Biochemist: A tyrosine sits among a cluster of isoleucines on the strands of our target, a Calx-beta domain-containing protein from Flavobacteriaceae.

The target sequence is: MRKTYRYRDLDFPVDDATEVKLTVEFLSDGGIAETLIYRSIGNNPKISDSGTELIGTGAELRGKITICITEATNSNLNEDEIRVRYLLNDTLMVEHHNLKSEEINPTIILFLKFPMP

The starting design, a 94-residue minibinder, is: SEEELRRAIQSFQDQMLRLLLSTSRDRKERLGLTNSKLTEAILRRLFREQAAEAVAAAPPDATRRELEHRVIDVFNALFEAMVEQSARELAERQ

Modelled complex:
């Protein structure tokens, strides 16, 4: 039903003690987005539309994979696309873009890893 | 070493399964689907079987990244199946 857009091989090198914050920037004015952040251990933070969540330290995240899943839509008749940006500590990781003609209700999945610098 | 690679891929499979089950749990809770037929036990069995098969089918010189991609493909297929099943169950309630 919904088309799923997947982004693999997203490495964010980070020191053990450094806190990692995920920022989602939902750039579609007439839409909604909900992002769930799945860690191997711990709770699953949620971001509505745009926002920033602390997802852990380098030590907590290392050796594990983190999955970020966004379900979005844009019902604004004056917009023809859905755009979402994902940043880790102000570093742009993904700039997602799809046409509404391709999918008006996209699911976007990021597979994140946190290696040593 | 071959043993280190095998352990790393097994650990990766375990992590991906845990994440798949977490997504299933969250989706069922959000949609109010307490009696879904696609249970965690079924997802666990399917994931373990399909991930092991995908890894075993890899060429003998497959890299760790290539093996991880095969496991991710299994995660993606089962995620889509879970989404489709939950949509069918929601429609049947209405």
């Amino acid at each position: 039903m919904r088309k799923t857009y997947r982004y693999r091989d997203l490495d964010f090198p980070v020191d053990d003690a450094t806190e990692v914050k995920l920022t989602v920037e939902f750039l579609s004015d007439g839409g909604i987005a909900e992002t769930l952040i799945y860690r191997s251990i711990g709770n699953n933070p949620k971001i509505s539309d745009s926002g920033t969540e602390l997802i852990g330290t380098g030590a907590e995240l290392r050796g594990k994979i983190t999955i970020c899943i966004t379900e979005a839509t844009n019902s604004n008749l004056n917009e023809d696309e859905i755009r979402v940006r994902y940043l880790l500590n102000d570093t742009l990781m993904v700039e997602h873009h799809n046409l509404k003609s391709e999918e008006i209700n996209p699911t976007i999945i990021l597979f994140l890893k946190f290696p040593m610098p | 070493s071959e043993e280190e690679l095998r352990r790393a891929i097994q650990s990766f499979q375990d992590q991906m399964l845990r994440l798949l089950l977490s997504t299933s749990r969250d989706r069922k809770e959000r949609l109010g689907l307490t009696n879904s037929k696609l249970t965690e036990a079924i997802l666990r069995r399917l994931f373990r079987e399909q991930a092991a098969e995908a890894v075993a089918a890899a060429p003998p010189d497959a890299t760790r990244r290539e093996l991880e991609h095969r496991v991710i493909d299994v995660f993606n297929a089962l995620f889509e199946a879970m989404v489709e099943q939950s949509a069918r169950e929601l429609a049947e309630r209405q």

Structural biologist: That tyrosine is Y38, and the binder meets the site with helices 1 and 3. Every structure and binding effect here comes from computation rather than experiment.

Biochemist: Binder E68, on helix 3, forms a salt bridge with target K113. Does E68W undermine what the starting design does well?

Structural biologist: Yes, predicted binding falls sharply. The binder can no longer be placed reliably, perhaps because tryptophan adds bulk and removes the lysine's charge partner.

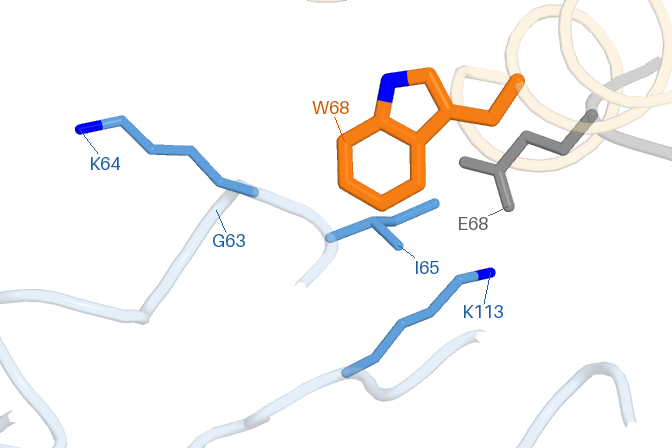
E68W near target K64, I65 and K113, with the old side chain gray, the new one orange and target residues blue. Only one of the repeated predictions is pictured each time, with dashes for its possible hydrogen bonds; some don't hold up in repeat predictions, and the text doesn't count them.

Biochemist: Binder D26 hydrogen-bonds to target Y38, and binder R65 pairs with target D9. Is D26L+R65Y a gain or a loss?

Structural biologist: Seemingly a large loss, with no dependable modelled arrangement. Both polar pairings are given up together, so I can't apportion the blame.

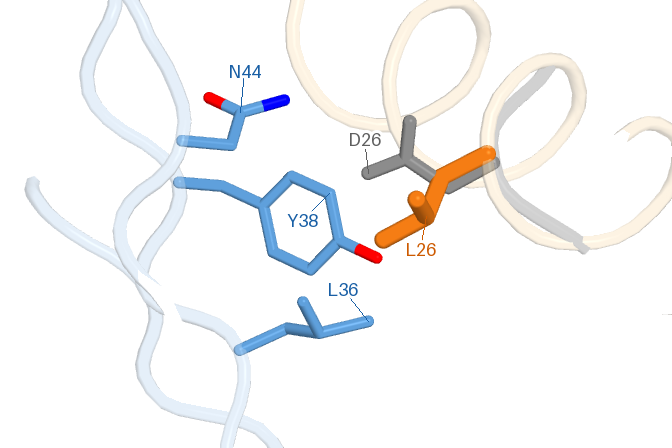
D26L, overlaid on the parent's pose, with target L36, Y38 and N44.

Biochemist: Binder L19, on helix 1, touches target Y38, R39, I65 and I67. Would L19R be a step backward?

Structural biologist: Yes, predicted binding worsens greatly, and the docking becomes uncertain. A charge is probably costly in this largely hydrophobic patch.

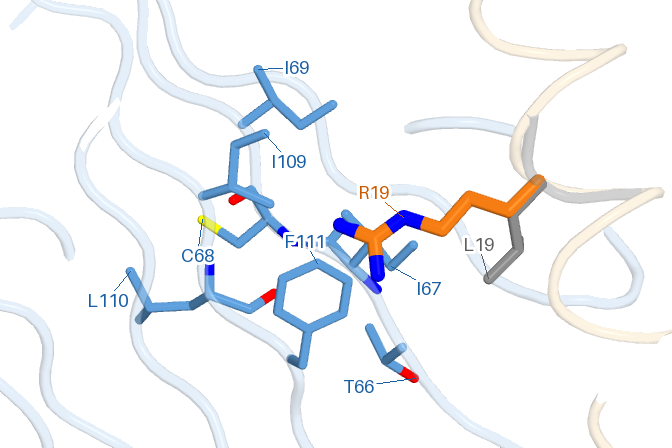
L19R, superimposed on the parent's pose, near target I67, I69 and F111.

Biochemist: Binder F12 rests on target I65, while binder Q15 hydrogen-bonds to the backbone of target G63 and I65. How would F12R+Q15R change the interaction?

Structural biologist: It is expected to weaken it severely, leaving no trustworthy placement. Two positive charges near target K64 may be unwelcome, though neither substitution is tested alone.

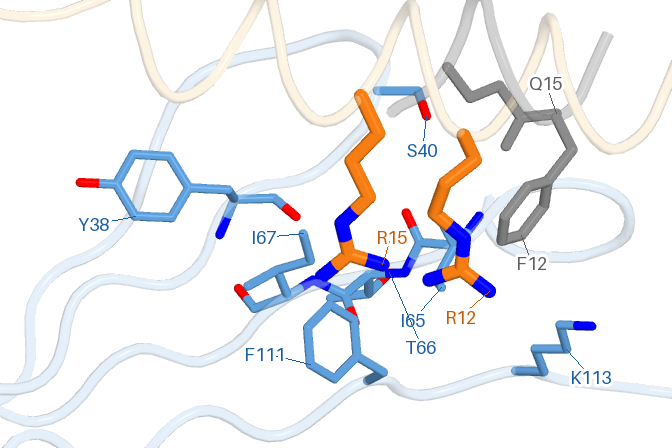
F12R+Q15R, laid over the parent's pose, near target I65, I67 and K113.

Biochemist: Back to the bridge from binder E68 to target K113. Does the E68D variant bind more tightly than the parent?

Structural biologist: No, predicted binding is weaker. The bridge survives, but binder I72 loses touch with target R8. The shorter acid may force a shift in the helix.

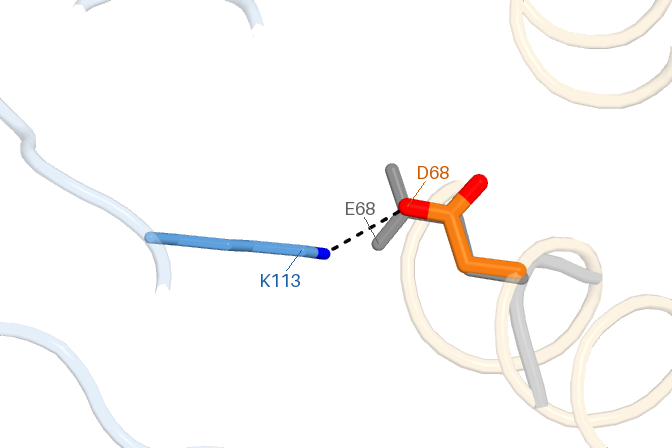
E68D with target K113.

Biochemist: Binder S22 lies against target Y38, and binder I72 against target R8 and F111. Is S22E+I72L affinity-enhancing, reducing or neutral?

Structural biologist: Affinity-enhancing in the prediction, so this variant becomes the parent. Both positions keep their contacts, and E22 adds a hydrogen bond to target N44, although binder M16 and L19 lose target I67 and R39, respectively. Either substitution could account for the gain.

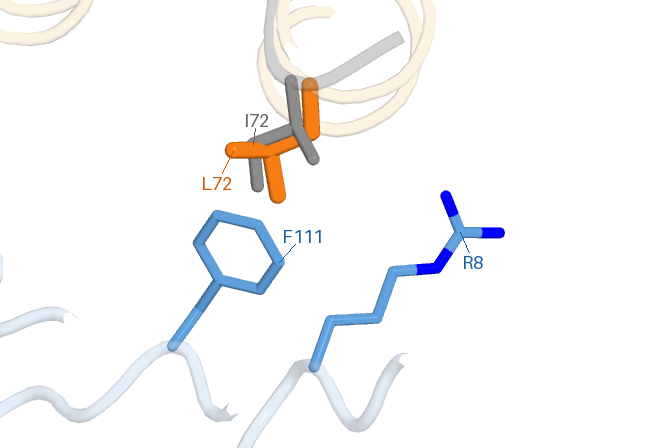
I72L with target R8 and F111.

Biochemist: Binder F12 leans on target I65. Does F12L undermine the new parent?

Structural biologist: No, it is predicted to keep pace, and the parent stays. Leucine still reaches I65, while binder M16 loses that contact and binder N76 picks up target F111. An aromatic ring seems unnecessary here.

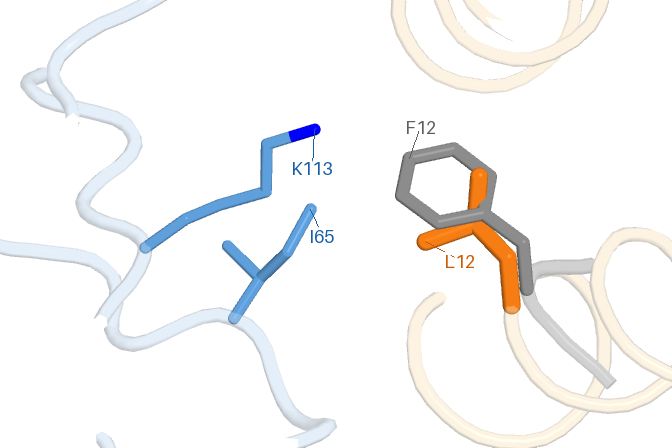
F12L with target I65 and K113.

Biochemist: Binder R27 makes a salt bridge to target E71. Is R27L a gain or a loss?

Structural biologist: Seemingly a heavy loss, and the modelled complex becomes unreliable. Leucine cannot pair with the acid, which suggests that this bridge helps anchor helix 1.

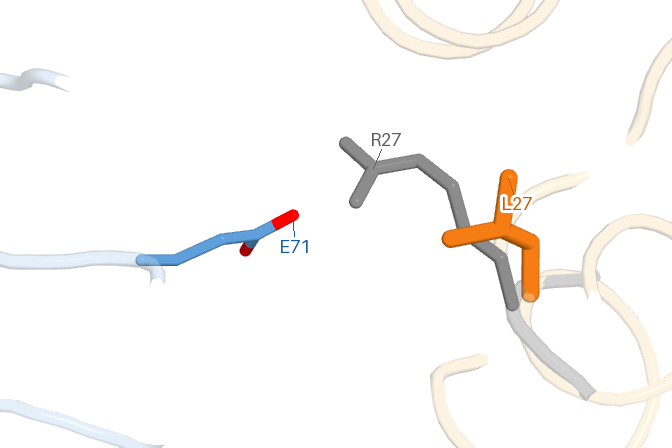
R27L, overlaid on the parent's pose, with target E71.

Biochemist: In the parent, binder T23 touches target Y38 and I69. Would T23I be a step backward?

Structural biologist: No, it is a big predicted step forward, and we carry it on. Isoleucine has the same neighbors, but trading a hydroxyl for more hydrocarbon probably fills the space between them better.

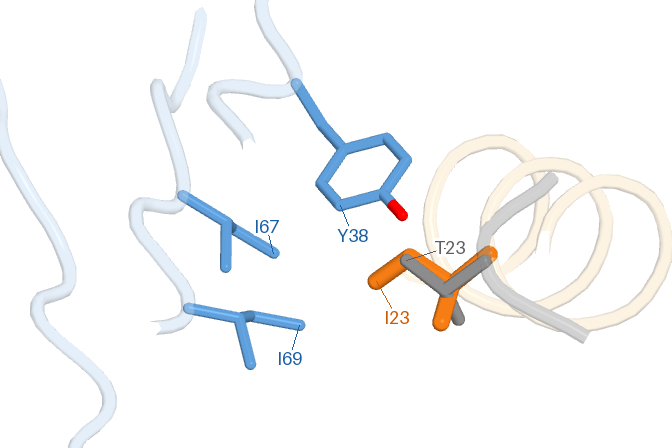
T23I with target Y38, I67 and I69.

Biochemist: Binder E68 still pairs with target K113. How would E68L change the interaction?

Structural biologist: It would weaken it greatly, by the prediction. Leucine finds no lasting partner, and binder Q15, M16 and H69 each lose a contact. Taken with tryptophan and aspartate, this suggests that both glutamate's charge and its reach matter.

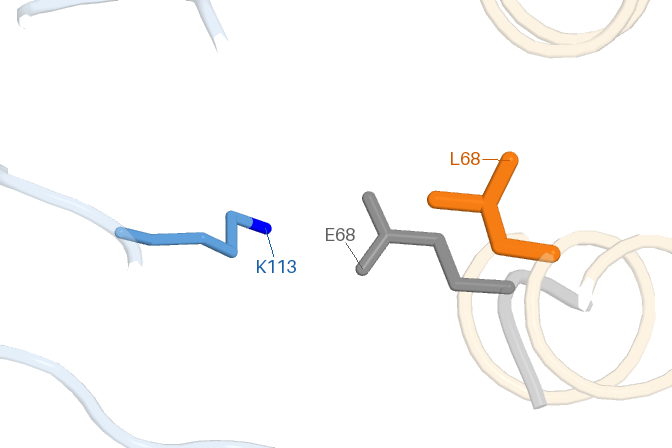
E68L with target K113.

Biochemist: Binder E22 touches target Y38 and hydrogen-bonds to target N44. Does E22L bind more tightly?

Structural biologist: No, computed binding is essentially unchanged, so E22 stays. Leucine keeps the tyrosine contact without the hydrogen bond, so that bond appears dispensable.

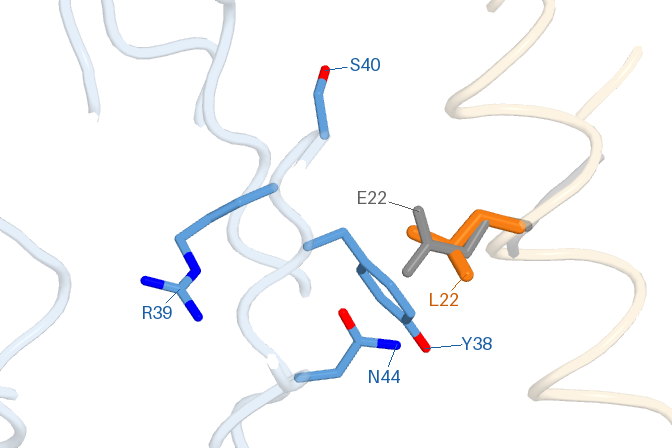
E22L with target Y38, S40 and N44.

Biochemist: Binder F79 covers target I69, T107 and I109, while binder R93 has no persistent contact. How would you categorise F79Y+R93Q?

Structural biologist: Affinity-neutral as modelled, and not adopted. Tyrosine keeps both isoleucines but loses T107, Q93 stays out of contact, and binder Q15 loses its packing against the target loop. The extra hydroxyl seems tolerated, at least in this pair.

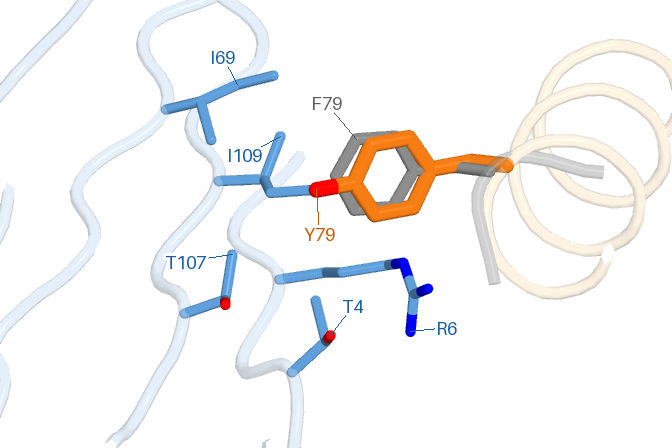
F79Y with target I69, T107 and I109.

Biochemist: Binder N76 lies against target R6. Does N76V undermine the parent?

Structural biologist: No, it is predicted to build on it, giving a new parent. Valine touches target T4, R6 and F111, and R6 trades its salt bridge with binder E80 for one with binder D73. Binder Q15 loses its bond to target G63, but a compact nonpolar group plausibly fits these strands better.

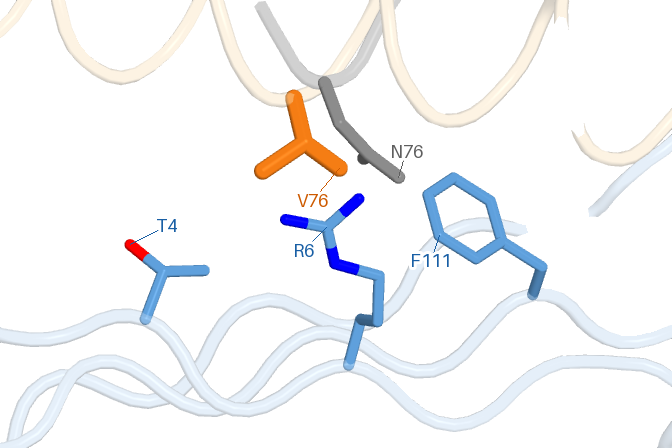
N76V with target T4, R6 and F111.

Biochemist: With binder V76 among target T4, R6 and F111, is V76Y a gain or a loss?

Structural biologist: Seemingly a loss in the model, so valine stays. Tyrosine hydrogen-bonds to the backbone of T4 but gives up F111, and binder E80 loses its hold on T4. The ring is probably too large.

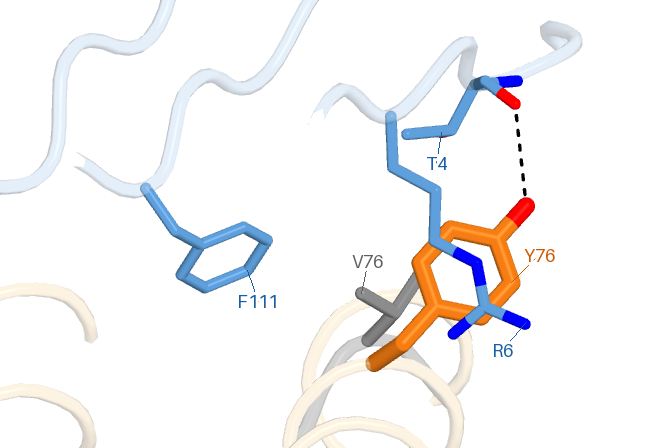
V76Y with target T4, R6 and F111.

Biochemist: Binder E89, on helix 3, makes no stable contact with the target. Would E89D be a step backward?

Structural biologist: No, the prediction is more like standing still, and we keep the parent. Aspartate is equally out of contact, which presumably explains it.

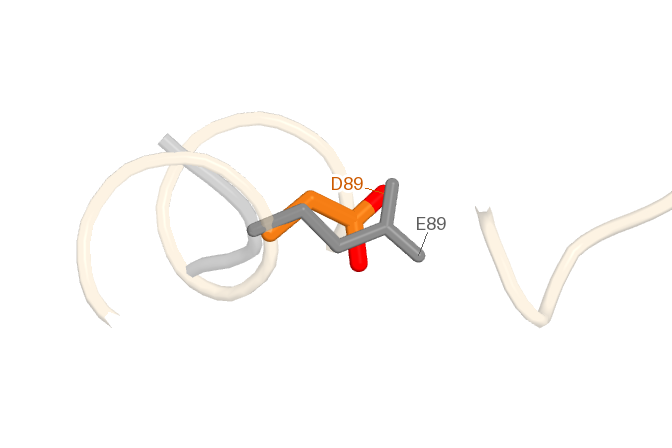
E89D, with no target residue close enough to draw.

Biochemist: Binder Q15 touches target K64 and I65 and hydrogen-bonds to the latter's backbone. How would Q15L change the interaction?

Structural biologist: It likely wouldn't change predicted binding, so Q15 remains. Leucine touches both residues without the hydrogen bond, suggesting that packing can suffice here.

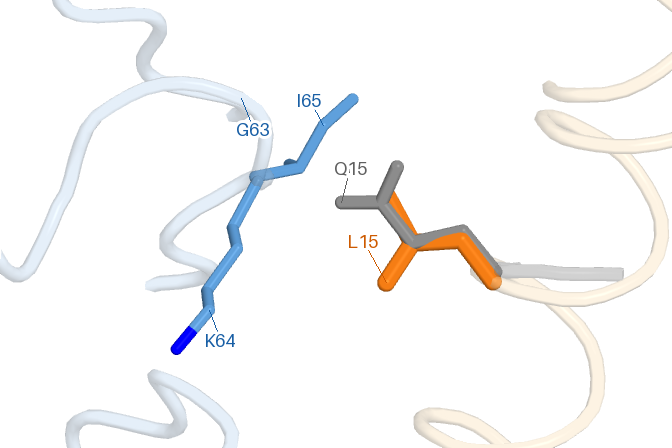
Q15L with target G63, K64 and I65.

Biochemist: Which design comes out best overall?

Structural biologist: The one carrying S22E+T23I+I72L+N76V. Its predicted binding is far better than the starting design's, and its interface is modelled with confidence.

Its sequence is: SEEELRRAIQSFQDQMLRLLLEISRDRKERLGLTNSKLTEAILRRLFREQAAEAVAAAPPDATRRELEHRVLDVFVALFEAMVEQSARELAERQ

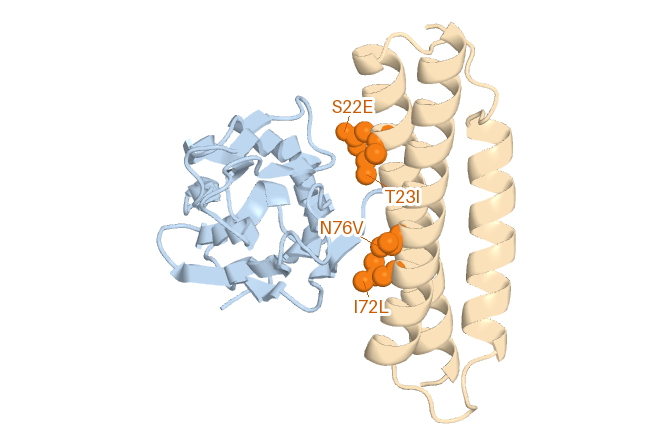
The final complex, with the target pale blue, the binder pale orange and side chains that differ from the start as orange spheres.

Biochemist: What does this target want from a binder?

Structural biologist: The predictions favor a hydrophobic center with matched charges around it. On helix 1, binder L19 and I23 cover target Y38 and the neighboring isoleucines. On helix 3, binder L72, F75 and a compact V76 meet target F111, while binder F79 covers target I69 and I109.

Around that center, they favor arginine at binder position 27 for target E71 and glutamate at 68 for target K113. Binder D26, bonded to target Y38, and R65, beside target D9, seem worth keeping, though they are only tested together. Binder positions 12, 15 and 22 each accept leucine without predicted benefit.

The changes to avoid are a positive charge at 19, paired arginines at 12 and 15, a bulky ring at 76, loss of the charge at 27 or 68, and a shorter acid at 68.